# Side-chain swaps in a minibinder against an *Alistipes* N-acetyltransferase

The binder covers a surface of strands and loops on an N-acetyltransferase from *Alistipes* sp. One part of this surface is acidic, crowded with aspartate and glutamate. Beside it lies a more hydrophobic patch of proline, valine and tyrosine.

Target sequence: MAKHNVKNNRDEERYEMEVDGELAVIEYDFPQEGVIVLTHTFVPEHLEGRGLGSELVEAVLGDIRDQGWKMVPQCGFVAHYVQRHPQWEELLYNEVTVE

Starting binder, 74 residues long: SPFYSRAQFRFLVRETLAVMLRRRPRSRREFRQAFLAYVRANPGLFGVPRNFRQKLELGAVYRVAWYAYRRARQ

Structure prediction before any mutation:
């Protein structure tokens, strides 16, 4: 199983994974220190069905954890992934708890 | 209740776009820096977000304005 390099492109406010000359991305906003909002996931059509979306999400969630951030998964792909992989629930931001 | 009404939101996006078309930032990073400066200089226009939900609404103005700007520059 090939592991692709995932880069946090802070200037474009997105995580990027380059595969076969194409980019799979997770876009984000950062409205508050320490809280990243994952707004959109895009996997190019020809890369679909190869598990690359899951690989991208795993790498992104790993980086969020390493940074000490909390997250808000506004995109359905990440939200669904966390439901199926509950070890990542600890990263979820809860506005009521932190206020 | 929302921080911005629908009319206020549209107005802020259009005002931001007009400013950015004059300033012509060359990247998303430059756009973001110019946006933050514009917001800080104009608290009567944007308000001052006090909680996370309000900060998300301001971020939405930024994001919609950025994509409108990118489209206008294509």
């Amino acid at each position: 199983m090939a592991k692709h390099n995932v880069k946090n492109n802070r200037d474009e406010e997105r995580y990027e994974m380059e595969v076969d000359g194409e980019l799979a991305v997770i876009e984000y906003d950062f409205p508050q220190e320490g809280v990243i909002v994952l707004t959109h996931t895009f996997v190019p059509e020809h890369l679909e069905g190869r598990g690359l979306g899951s690989e991208l999400v795993e790498a992104v969630l790993g980086d969020i954890r390493d940074q000490g951030w909390k997250m808000v998964p506004q995109c359905g792909f990440v939200a669904h992934y966390v439901q199926r992989h509950p070890q990542w629930e600890e990263l979820l931001y809860n506005e009521v708890t932190v206020e | 209740s929302p921080f911005y009404s629908r009319a206020q939101f549209r107005f802020l996006v259009r005002e931001t776009l007009a400013v950015m078309l004059r300033r012509r930032p060359r990247s998303r990073r430059e756009f973001r820096q110019a946006f933050l400066a514009y917001v800080r200089a104009n608290p009567g226009l944007f308000g001052v977000p006090r909680n996370f939900r309000q900060k998300l609404e301001l971020g939405a103005v930024y994001r919609v304005a950025w994509y409108a700007y990118r489209r206008a520059r294509q």

From helix 2, binder R28, R29 and R32 meet target D11, E12 and E13. Helix 3 runs from the hydrophobic patch, where binder F52 and L56 sit, to target D29 and E27.

Each step makes one swap in the best design so far. All structures and changes in binding come from computer prediction, with nothing measured at the bench.

## Step 1: G59->Y

Binder G59, in helix 3, has no side chain and makes no consistent contact with the target. Tyrosine here is predicted to boost binding, and the swap is kept. The new ring rests against target D29 and P31, while binder Y62 stops packing against target E13. A large side chain probably fills space that glycine leaves empty.

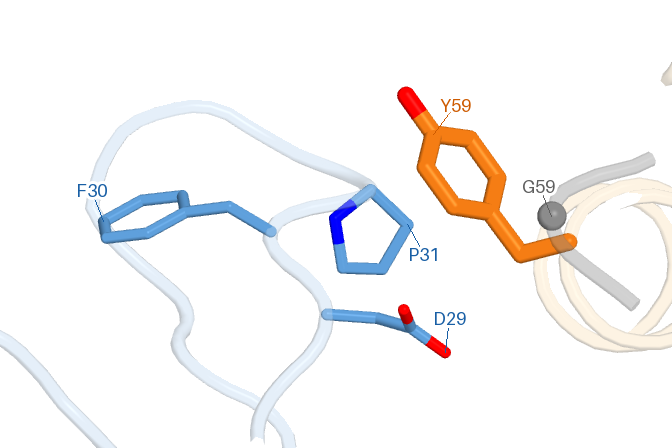
G59->Y, with the old residue in gray, the new side chain in orange, and target D29, F30 and P31 in blue. Throughout, dashed lines are the polar contacts of just the one model drawn; some don't hold up in repeat predictions, and the text doesn't count them.

## Step 2: R29->H

In helix 2, binder R29 holds target D11 through packing, a salt bridge and a hydrogen bond between backbones. With histidine, predicted affinity falls, so arginine stays. H29 only grazes D11. Being shorter and mostly uncharged, histidine is likely a poor partner for this carboxylate.

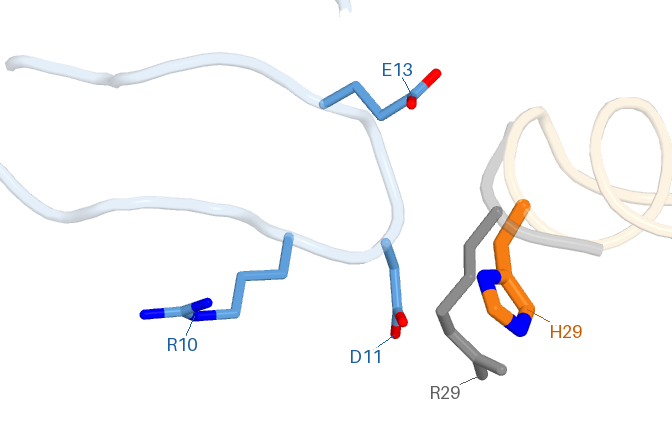
R29->H beside target R10, D11 and E13.

## Step 3: Y59->R

Binder Y59 lies against target D29 and P31. Arginine leaves predicted binding about the same, and tyrosine is retained. R59 keeps that packing and adds salt bridges to target E13 and D29. Other contacts shift both ways: binder R32, for example, gains a hydrogen bond to the backbone of target D11, while binder R28 loses its bridge to D29. These changes may cancel out.

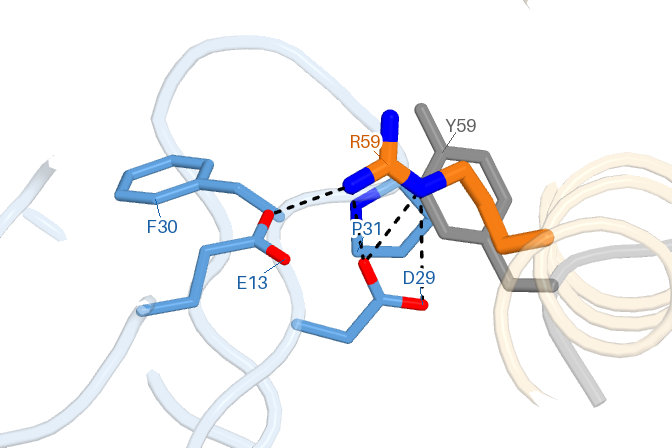
Y59->R with target E13, D29, F30 and P31.

## Step 4: R63->N

Binder R63, in helix 3, forms a salt bridge with target D29 and leans on T39. Asparagine brings a predicted loss and is dropped. N63 hydrogen-bonds to D29, but this short, neutral side chain apparently cannot make up for losing the charge pair and the T39 contact.

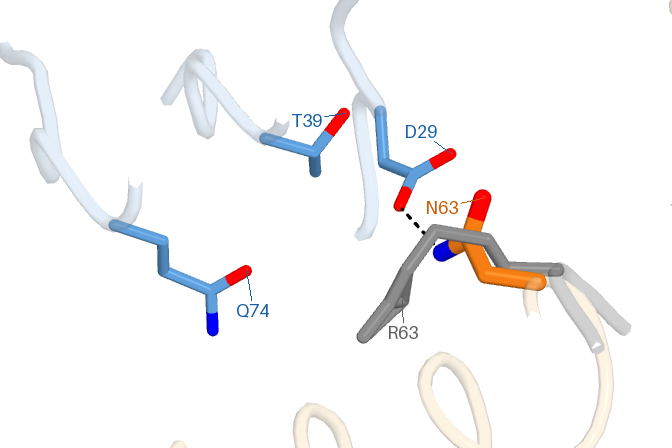
R63->N near target D29, T39 and Q74.

## Step 5: W66->F

Binder W66, further along helix 3, just brushes target E12. The predicted effect of phenylalanine is positive, and F66 joins Y59 in the best design so far. The smaller ring touches E12 just as lightly, so the contacts do not explain the gain.

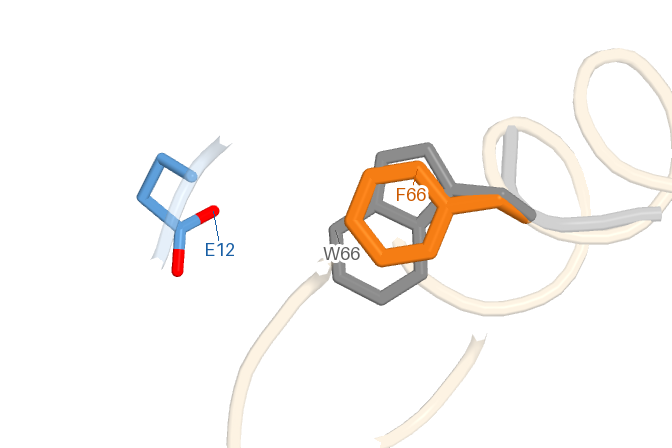
W66->F next to target E12.

## Step 6: R32->A

From helix 2, binder R32 packs against target E13 and pairs with its charge. Predicted affinity falls sharply with alanine, and R32 stays. The variant cannot be placed on the target with confidence. A methyl group has neither arginine's reach nor its charge, which suggests that the link to E13 is an anchor.

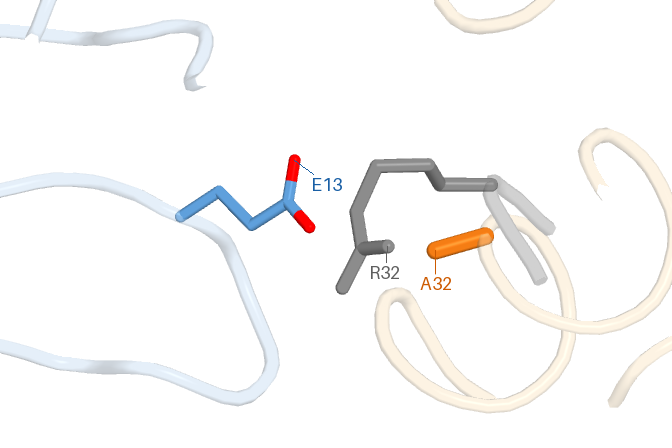
R32->A laid onto the earlier design's pose, with target E13.

## Step 7: L56->D

Binder L56, in helix 3, sits against target V37. Aspartate is predicted to diminish binding greatly and is discarded. No reliable bound arrangement emerges. The likely cost is that of pulling a charged group out of water and pressing it against a hydrophobic surface.

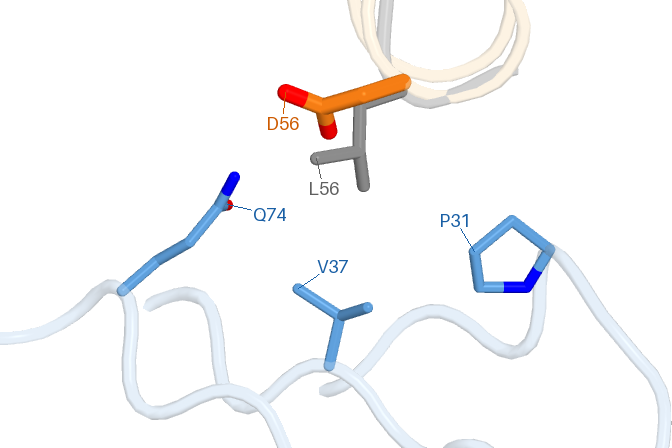
L56->D overlaid on the earlier design's pose, with target P31, V37 and Q74.

## Step 8: R73->T

Binder R73, near the end of helix 3, has no lasting contact with the target. Predicted affinity is essentially unchanged with threonine, and the swap is not adopted. T73 finds no partner either, consistent with a position outside the interface.

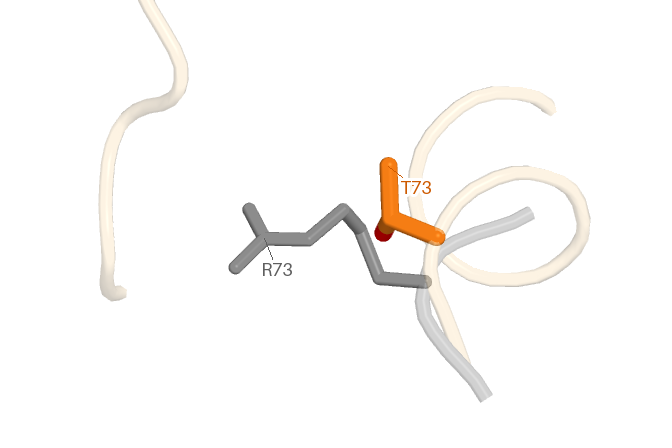
R73->T, with no target residue close enough to draw.

## Step 9: R28->W

Binder R28, in helix 2, forms salt bridges with target E13, E27 and D29, packs against E12 and E13, and shares a backbone hydrogen bond with D11. Tryptophan causes a large predicted loss, so R28 remains. The binder's placement becomes uncertain, plausibly because a bulky, neutral ring cannot satisfy this cluster of acids.

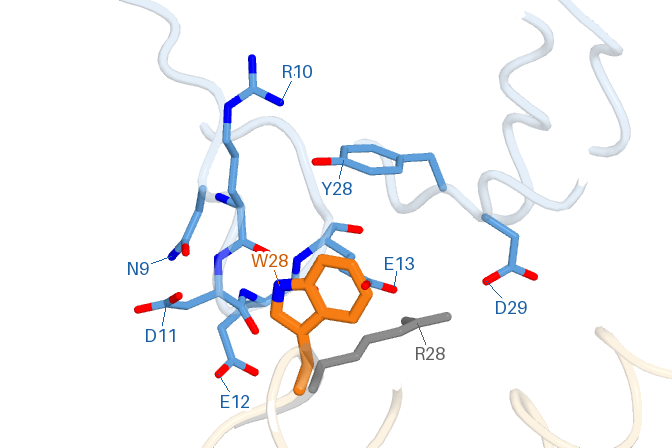
R28->W laid onto the earlier design's pose, among target residues including D11, E12, E13, Y28 and D29.

## Step 10: K55->F

Binder K55, in helix 3, makes only glancing contact with target P31 and Q32. Predicted binding is much weaker with phenylalanine, and lysine stays. The prediction no longer settles on a convincing complex. Lysine's faint contacts do not account for this, though a rigid ring may fit poorly here.

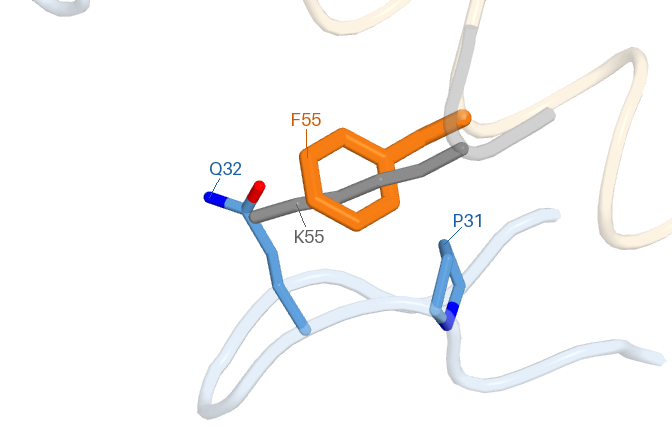
K55->F beside target P31 and Q32.

## Step 11: R70->Y

In helix 3, binder R70 sits near target R14, another positive charge. The predicted effect of tyrosine is negative, and the swap is set aside. Y70 makes no stable contact, binder S27 and R28 lose contacts with target D11, and binder Y59 loses one with target F30. These losses may outweigh any relief from charge repulsion.

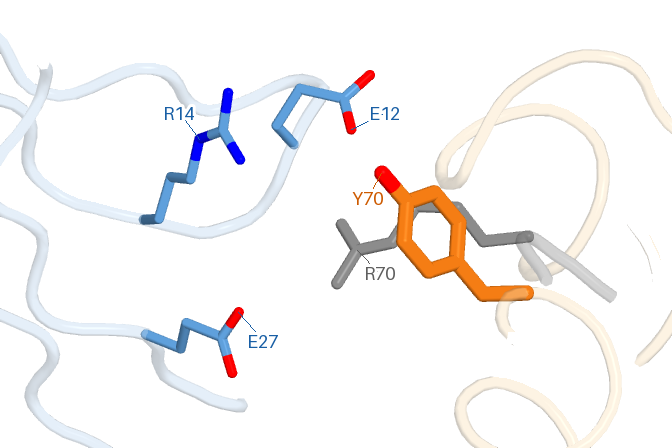
R70->Y with target E12, R14 and E27.

## Step 12: R63->Y

Binder R63 still pairs with target D29 and touches T39. With tyrosine, predicted affinity falls steeply, so arginine is again retained. Y63 has no steady partner on the target. Asparagine at least keeps a hydrogen bond to D29, which may explain its smaller penalty in step 4.

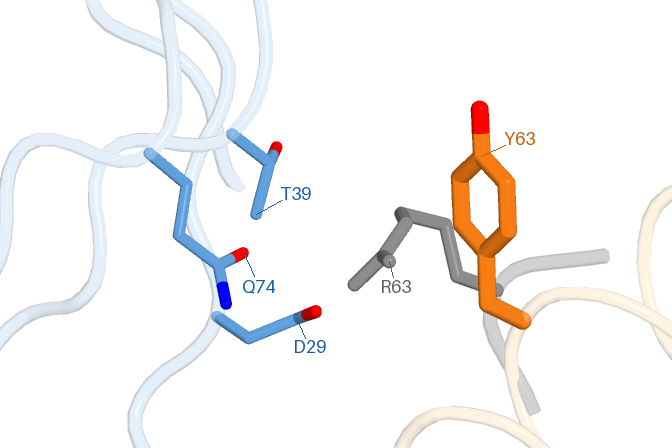
R63->Y near target D29, T39 and Q74.

## Step 13: Y62->K

Binder Y62, in helix 3, hydrogen-bonds to target E13. Lysine gives a large predicted gain and is carried forward. K62 forms a salt bridge with target D29. Among other shifts, binder R28 trades its bridge to E13 for a hydrogen bond to the backbone of target Y28, and binder R29 now packs against E13. A flexible, positive side chain probably suits this acidic area, and the rearrangement may contribute too.

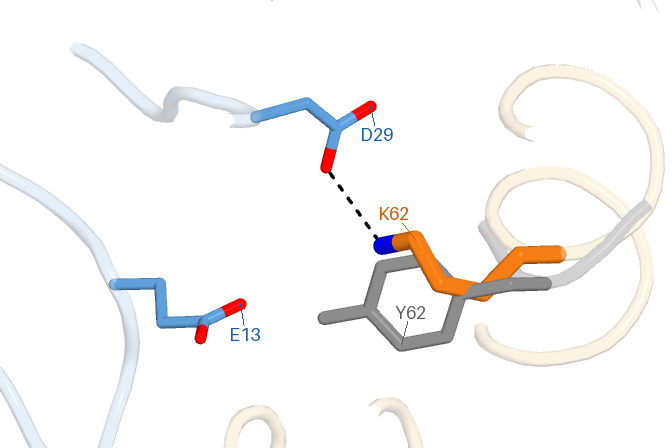
Y62->K with target E13 and D29.

## Step 14: Y59->F

Binder Y59 continues to cover target D29 and P31. Predicted binding holds about level with phenylalanine, so Y59 stays. F59 contacts target D29, F30 and P31, and binder R28 regains its bridge to target E13. The hydroxyl seems dispensable: what tyrosine, arginine and phenylalanine share is enough bulk to reach D29 and P31.

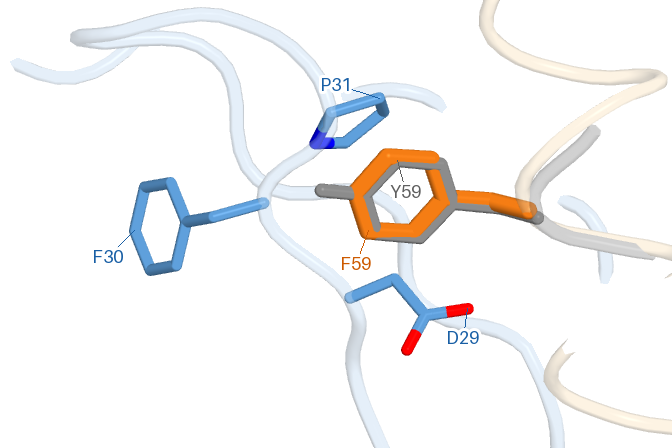
Y59->F against target D29, F30 and P31.

## Step 15: F66->K

Binder F66 lightly touches target E12. Lysine is predicted to diminish binding severely, and phenylalanine is kept. K66 only skims target E27. Binder K62 gains a bridge to target E13, but binder S27 loses its packing against target D11, and binder R28 loses its bonds to target Y28 and D29. An aromatic residue at 66 may help position these other binder residues.

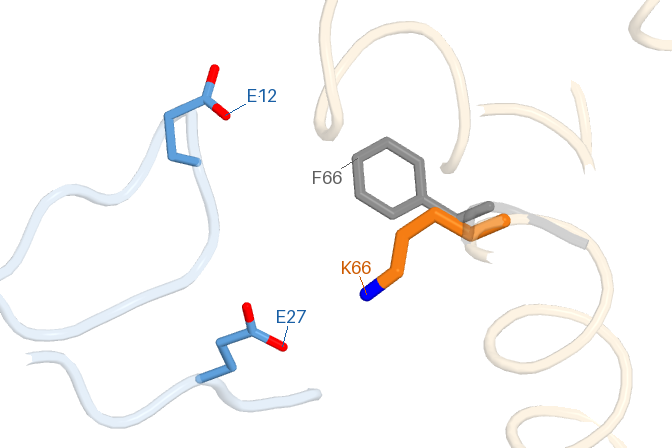
F66->K near target E12 and E27.

## Step 16: K55->I

Binder K55 sits at the fringe of target P31 and Q32. The predicted effect of isoleucine is neutral, and lysine remains. I55 makes slight contact with P31 alone. The positive charge thus appears unnecessary, and phenylalanine's penalty more likely reflects size or shape than hydrophobicity.

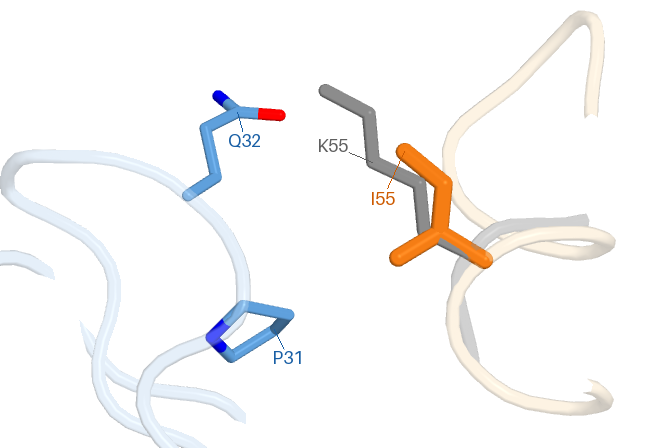
K55->I beside target P31 and Q32.

## The design with G59->Y, Y62->K and W66->F

The best design overall carries these three swaps, all in helix 3, and its predicted binding is much stronger than that of the start. Its interface is modelled with confidence.

Final sequence: SPFYSRAQFRFLVRETLAVMLRRRPRSRREFRQAFLAYVRANPGLFGVPRNFRQKLELYAVKRVAFYAYRRARQ

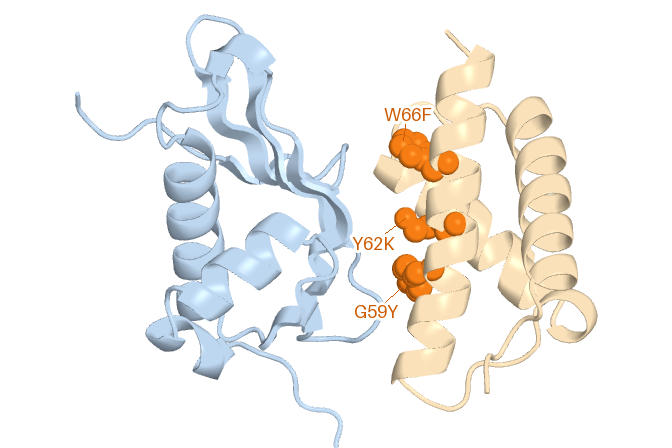
The whole final complex, with the target in pale blue, the binder in pale orange, and side chains that differ from the start as orange spheres.

## What this target wants from a binder

The predictions favor long, positive side chains facing the acidic surface. Binder R28, R29 and R32 grip the target from D11 to E13, while binder R28, K62 and R63 converge on target D29. Binder R70, which ends up paired with target E12, is also preferred over tyrosine.

Toward the hydrophobic patch, they favor a nonpolar residue such as leucine at binder position 56, against target V37, and a large side chain at 59, over target D29 and P31. Binder F52 spreads across the patch and binder Y67 hydrogen-bonds to target E27, though no swap tests either. At binder position 66, phenylalanine is preferred despite little direct contact.

The predictions argue against replacing the binder's interface arginines with short or aromatic residues, and against aspartate at 56, phenylalanine at 55 or lysine at 66. Even on this acidic surface, the value of added positive charge depends on its position: it brings a large predicted gain at 62, no clear change at 59 and a large predicted loss at 66.